Engineer: How does a small helical binder grip a site where exposed tyrosines and a methionine sit beside lysines and arginines? It has to cover greasy surface while satisfying polar neighbours. The target is a putative bacterial 3-methyladenine DNA glycosylase.

Target sequence: MNLLSQDIFSLSTIDFAKRILGCSLIYENKEISLGGIITEVEAYTEEDPACHAYLGKKTKRNAPMFAKAGTIYMYMIYGMYYCLNIVTEEEGRGCAVLIRSIDPKYNIEIMQENRKLSSSKNISNGPGKLVQALSIPMSLNGQMFNESSLKILDAGGDVKEIESSSRIGIAKGKELPWRFVCRL

Starting minibinder: MKFLENFSKEELEKIKSVFLKHGIDKSDEEIDEALEGSSKEAKKQLKKFIKGDDEKIADFFIVLN

Structure prediction before any mutation:
């Protein structure tokens, strides 16, 4: 297994976001691997008004953001969807990368079933969708990527082009180009 | 129209009006396809938002997609 090196999690948030495009996100459950290739991410730093930890504000919800790089940060949105983030930068800094989309590759039929879809379209092309597809449990919140059932592999797809743009669904910080999308 | 079948004509008009104001210009079929697999809880939340929170109607689509 070609796990993403631990020192890569310690890159700056922006560099880390770009670096994990093309890597594989894998959830391992009972000898079954679900996952795919990361194709879209968003970066959030504590200097950024769109970040949960803006100006270092720490809450019960966002406490994992201040843990060491590689910490899993998950939260529920509107009581219905979960978003998956990777904590970045040194402990005490509230920075993270949101995974917004993966291209499904491992046990696609099971991911389709988890999503209750009648076709293989739109399995994991959104932040709420990918968490449903992989069936990632909230119990992983606060644990570590690569030291838990949730892994990032330094293998997957050949990244041809990375585009940056404004992040989706934010009210402030729209001028910051911290959404990164790749083509494989 | 599996997801959108859960909404009245009035509710659907509200959803699409809010979507359009937020740059989501999609047909009924496209919306239904994008929201396929949404849970019973997600549908309940959207019905709540229709009654009083236009921003969350748009966010519902954006956060999922």
């Amino acid at each position: 297994m070609n796990l993403l090196s631990q020192d890569i999690f310690s890159l700056s948030t922006i560099d880390f976001a770009k670096r994990i495009l093309g890597c594989s996100l894998i959830y391992e459950n009972k000898e079954i691997s679900l996952g795919g290739i990361i194709t879209e991410v968003e970066a959030y730093t504590e200097e950024d008004p769109a970040c949960h930890a803006y100006l270092g504000k720490k809450t019960k919800r966002n406490a994992p953001m201040f843990a060491k790089a590689g910490t899993i940060y998950m939260y529920m949105i509107y009581g219905m969807y979960y978003c998956l983030n990777i904590v970045t930068e040194e402990e005490g800094r509230g920075c993270a990368v949101l995974i917004r989309s993966i291209d499904p590759k491992y046990n696609i039929e099971i991911m389709q079933e988890n999503r209750k879809l009648s076709s293989s379209k739109n399995i994991s092309n959104g932040p709420g969708k990918l968490v449903q597809a992989l069936s990632i449990p909230m119990s992983l919140n606060g644990q570590m990527f690569n030291e838990s059932s949730l892994k990032i592999l330094d293998a997957g797809g050949d990244v041809k082009e990375i585009e940056s743009s404004s992040r989706i669904g934010i009210a402030k910080g729209k001028e910051l180009p911290w959404r990164f999308v790749c083509r494989l | 129209m599996k997801f959108l079948e859960n909404f009245s004509k009035e509710e659907l008009e509200k959803i699409k009006s809010v979507f359009l104001k937020h740059g989501i210009d999609k047909s009924d079929e496209e919306i239904d396809e994008a929201l396929e697999g949404s849970s019973k809880e997600a549908k309940k939340q959207l019905k709540k938002f229709i009654k009083g929170d236009d921003e969350k109607i748009a966010d519902f689509f954006i956060v999922l997609n």

Analyst: Every structure and binding effect here is a computed estimate, not a measurement. All mutations are in the 65-residue binder, and any higher residue number belongs to the target.

Engineer: Does the binder bind better with K2M and A34L?

Analyst: No, it is predicted to be far worse. Loop residue K2 only grazes S118, while A34 in helix 2 hydrogen-bonds through its backbone to K129. The mutant has no reliable pose. Leucine may crowd that close approach, but neither mutation is isolated.

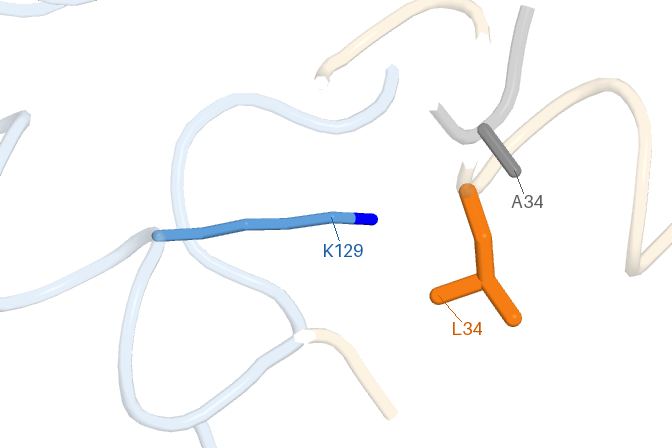
A34L near target K129, with the old side chain gray, the new one orange and the target blue. These views use one predicted model apiece and draw its polar contacts as dashes; the text follows the consensus of the predictions, so the two can differ.

Engineer: Is the E33D, L64N mutant worse than the reference, still our starting design?

Analyst: Yes, far worse in prediction, with no settled pose. E33 in helix 2 normally forms a salt bridge with K121, and L64 in helix 4 rests against Y81, G128 and K129. A shorter acid and a polar amide could undermine both sites.

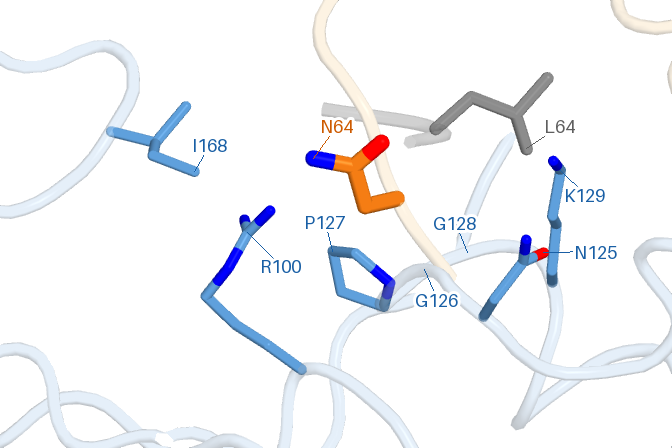
L64N overlaid on the earlier pose, near target R100, G128 and K129.

Engineer: Do E33N and F60M strengthen binding?

Analyst: No, predicted binding weakens, and the pose is uncertain. Asparagine removes the charge facing K121, while methionine replaces a helix 4 ring covering M80 and Y81. Either could matter.

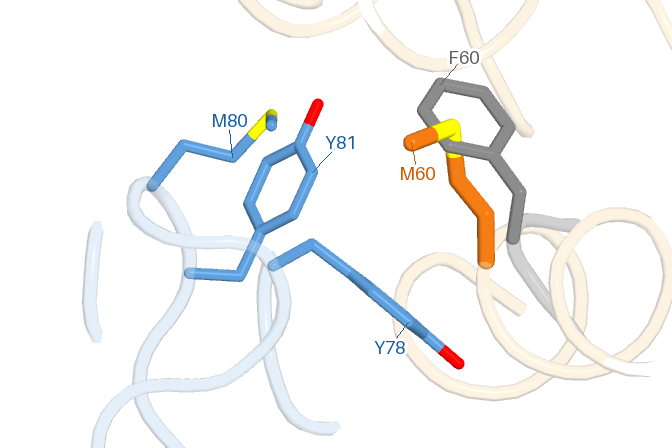
F60M with target Y78, M80 and Y81.

Engineer: Does it bind better with E41K and V63I?

Analyst: Yes, it is predicted to, and this becomes the reference. In helix 3, E41 has no stable contact, whereas K41 hydrogen-bonds to the G79 backbone. In helix 4, I63 keeps valine's I77 contact, reaches Y81 and forms a backbone-to-backbone hydrogen bond with G128. Binder Q45 also gains a bond to the Y78 backbone. Both mutations may contribute.

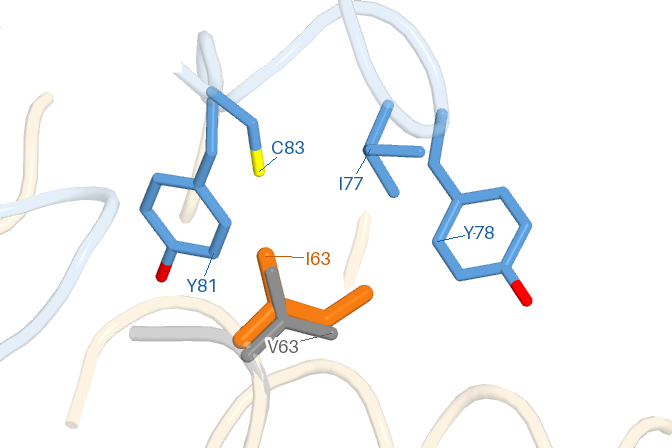
V63I with target I77, Y78, Y81 and C83.

Engineer: Is the Q45Y, F60M mutant worse than this reference?

Analyst: Yes, it is modelled as worse. In helix 3, Y45 lies against Y78 and M80 but gives up glutamine's hydrogen bond. M60 adds Y78 to its neighbours, yet A34 loses K129 and binder F49 loses M80. The new packing apparently cannot repay those losses.

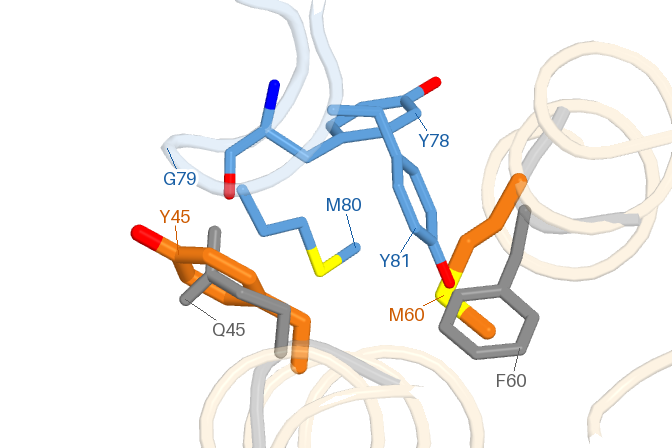
Q45Y and F60M with target Y78, M80 and Y81.

Engineer: Do K41N and I63V strengthen binding?

Analyst: No, computed binding weakens. N41 still bonds to G79, but V63 loses Y81 and G128, and Q45 loses its Y78 bond. That suggests isoleucine's extra carbon matters, though lysine's charge disappears too.

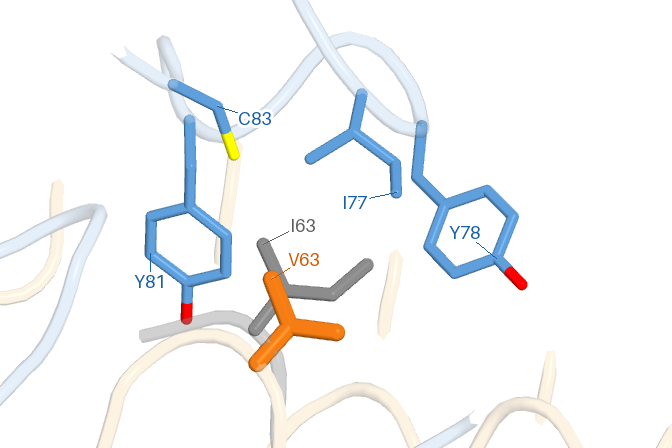
I63V with target I77, Y78, Y81 and C83.

Engineer: Is binding better with F60L and I62V?

Analyst: No, it is predicted to be worse. L60 keeps Y81 but loses M80, while V62 in helix 4 still meets I168 and G169. F49 also leaves M80, and L64 leaves G128 and K129. Smaller side chains probably loosen this face.

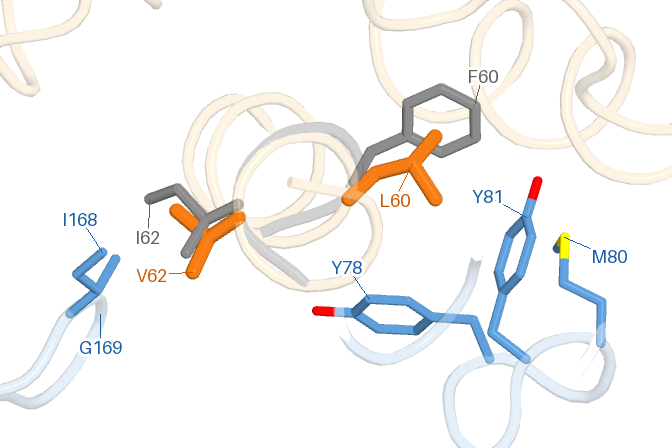
I62V and F60L with target M80, Y81, I168 and G169.

Engineer: Is the E36D, I62Y mutant worse?

Analyst: No, it is predicted to be better, and both mutations carry forward. Loop residue D36 keeps the R115 and L117 contacts without glutamate's bonds to S118. Y62 meets I168 and G169 as before, perhaps covering them more broadly. E33 gains a backbone bond to N122 and K41 reaches M80, while F49 and F60 leave M80 and Q45 loses its Y78 bond. This mixed exchange doesn't clearly explain the gain.

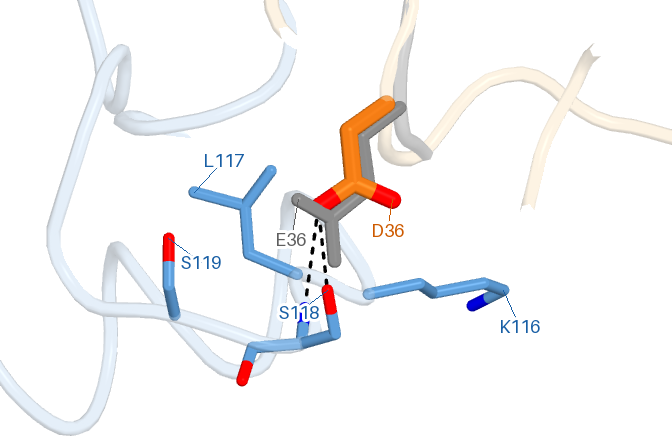
E36D with target K116, L117 and S118.

Engineer: Does S38Q strengthen binding?

Analyst: Yes, predicted binding strengthens, making this the reference. Serine in this loop hydrogen-bonds to Y81. Glutamine keeps that bond, lies against the tyrosine and also bonds to Q132, presumably thanks to its longer reach.

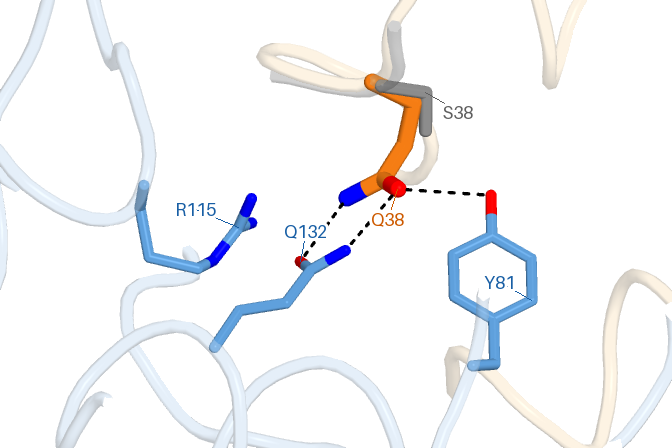
S38Q with target Y81, R115 and Q132.

Engineer: Does it bind better with Q38L?

Analyst: No, the prediction is far worse. Leucine makes neither hydrogen bond and only brushes Y81. The backbone bonds from A34 to K129 and D36 to R115 vanish, as does L64's contact with G128. This position seems to need a polar tip as well as reach.

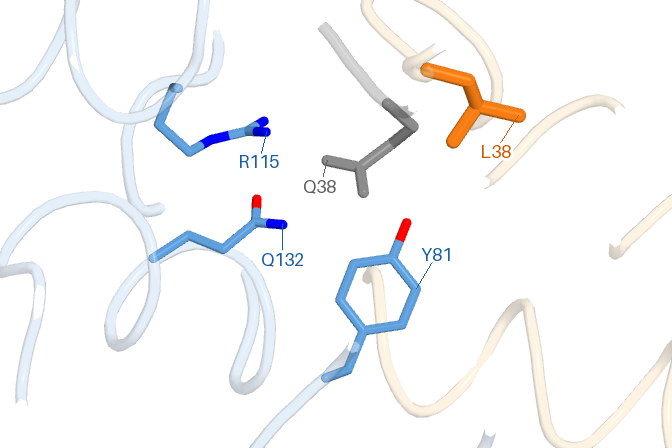
Q38L with target Y81, R115 and Q132.

Engineer: Is the E33G, A42L mutant worse?

Analyst: Yes, far worse as modelled, with no dependable pose. Glycine removes the K121 salt bridge and may destabilize helix 2. A42 in helix 3 only skims M80 and Y81, but that needn't mean leucine fits.

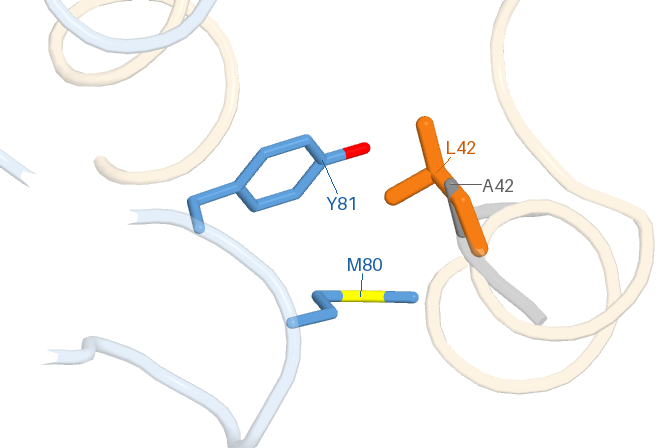
A42L with target M80 and Y81.

Engineer: Does L64M strengthen binding?

Analyst: No, it is expected to weaken. Methionine keeps Y81 and G128 and adds K129, so the contacts don't explain it. Ordering a more flexible side chain may be the cost.

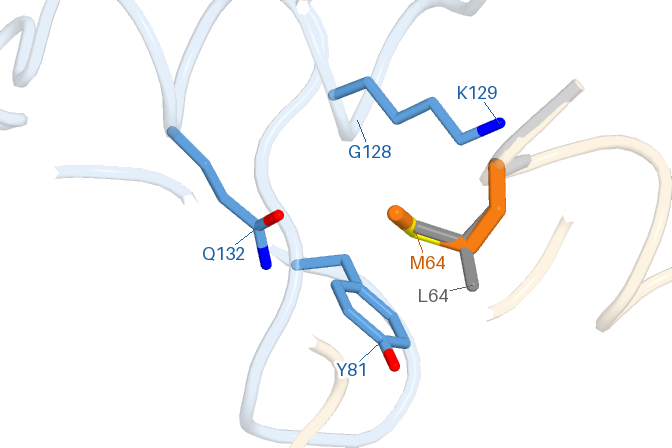
L64M with target Y81, G128 and K129.

Engineer: Is binding better with L64I?

Analyst: No, it is predicted to be far worse. Isoleucine keeps Y81 but loses G128, and binder E33, A34 and D36 lose backbone hydrogen bonds. Since it matches leucine in size, branching beside the backbone is the likely problem.

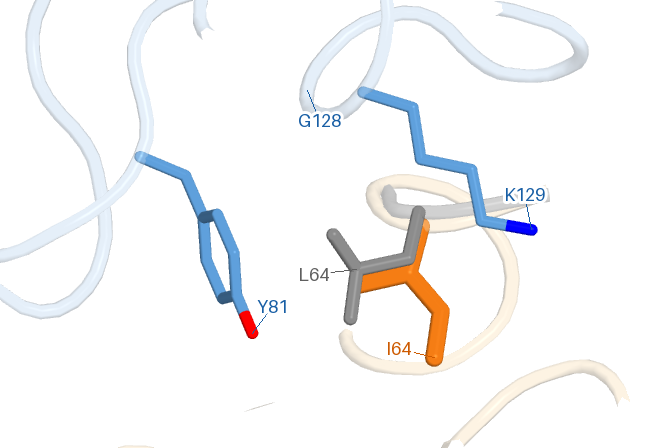
L64I with target Y81, G128 and K129.

Engineer: Is the L64A, N65H mutant worse?

Analyst: Yes, far worse in prediction, and no clear pose emerges. Alanine removes most of the side chain facing Y81 and G128. Histidine replaces the terminal asparagine, which hydrogen-bonds to K129 and, through its backbone, R100. Their effects can't be separated.

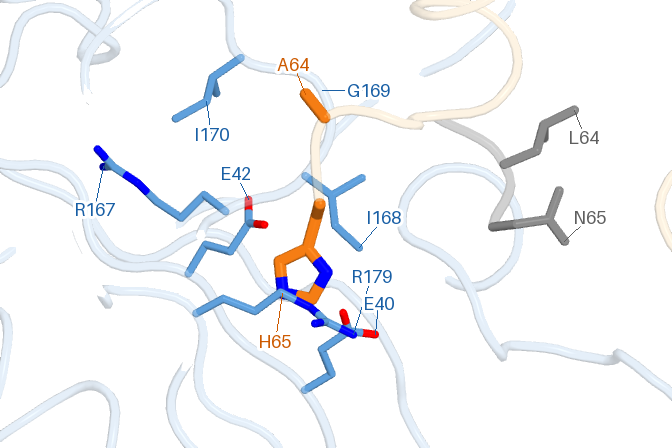
N65H and L64A overlaid on the earlier pose, near target R167, I168 and G169.

Engineer: Do F49W and L64T strengthen binding?

Analyst: No, computed binding is far weaker, without a trustworthy pose. F49 in helix 3 rests on Y78, where tryptophan may be too large. Threonine brings polarity and early branching to position 64, plausibly echoing isoleucine's problem.

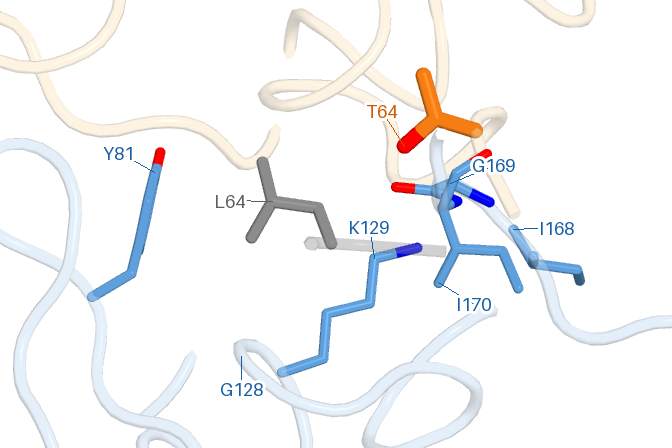
L64T overlaid on the earlier pose, near target Y81, G128 and K129.

Engineer: Does it bind better with D36L and N65V?

Analyst: No, it is modelled as far worse, and the pose shifts. In the reference, D36 engages R115, L117 and S118, but L36 holds none of them. V65 loses R100 and makes only a backbone bond to K129. E33's salt bridge and the E33 and A34 backbone bonds also go. New contacts with L117 and Y78 apparently cannot replace this polar network.

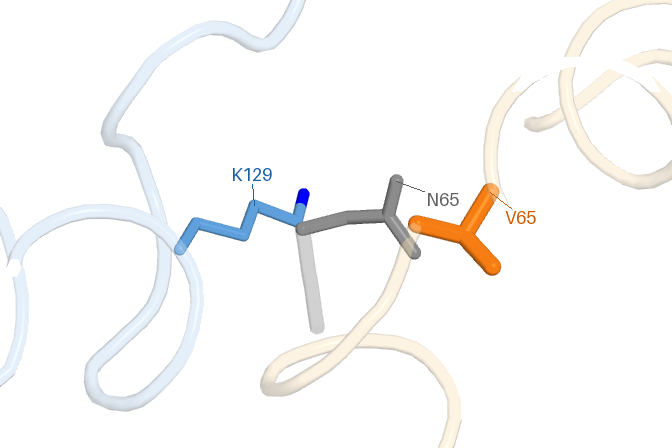
N65V near target K129, with the old binder overlaid on the new pose.

Engineer: Is the E33K, K56L mutant worse?

Analyst: Yes, the prediction is far worse. L56 in helix 4 keeps lysine's contact with Y78. K33 touches N122 and makes a backbone bond to K129, but the salt bridge is gone. Placing positive charge near K121 is the likelier cause, though it isn't isolated.

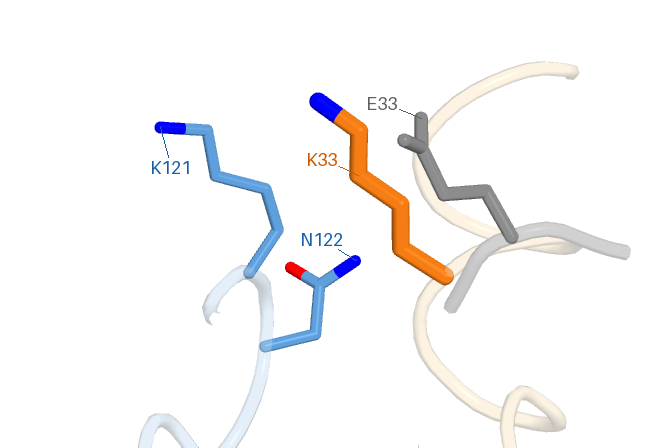
E33K with target K121 and N122.

Engineer: Does A42I strengthen binding?

Analyst: No, predicted binding is far weaker. Isoleucine presses on M80 and Y81, which alanine hardly reaches, and I63 and L64 gain contacts. However, K41 loses G79 and M80, and D36 loses R115. The bulk seems to pry neighbouring contacts apart.

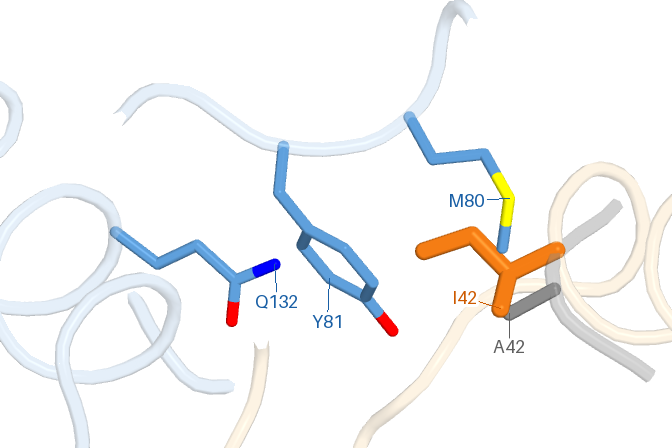
A42I with target M80, Y81 and Q132.

Engineer: Which design is best overall?

Analyst: The one carrying E36D, S38Q, E41K, I62Y and V63I. It is predicted to bind far better than the start, with a confidently modelled interface.

Final sequence: MKFLENFSKEELEKIKSVFLKHGIDKSDEEIDEALDGQSKKAKKQLKKFIKGDDEKIADFFYILN

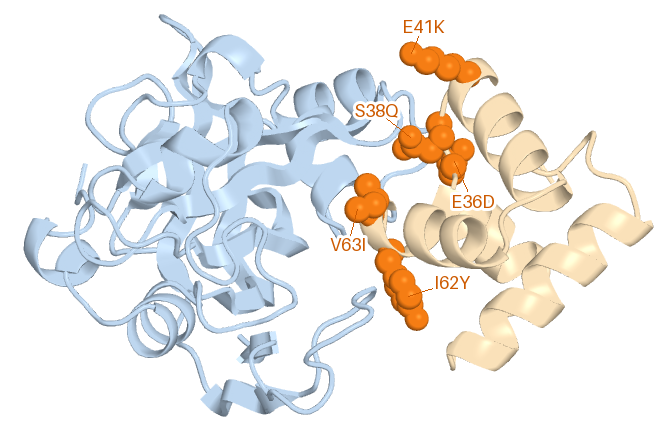
The final complex, with the target pale blue, the binder pale orange and side chains that differ from the start as orange spheres.

Engineer: So what does this target want from a binder?

Analyst: The predictions favor closely fitted hydrophobic packing around target I77, Y78, M80 and Y81, bordered by polar contacts. Single mutations give the clearest preferences: leucine at binder position 64, a long hydrogen-bonding glutamine at 38, and small alanine at 42.

Paired mutations more tentatively favor isoleucine at 63, aromatic rings at 60 and 62, lysine at 41, glutamate at 33 facing K121, and polar residues at 36, 45 and 65. The predictions argue against bulk at 42, reshaping leucine 64, reversing the charge at 33, and trading hydrogen-bonding side chains for greasy ones.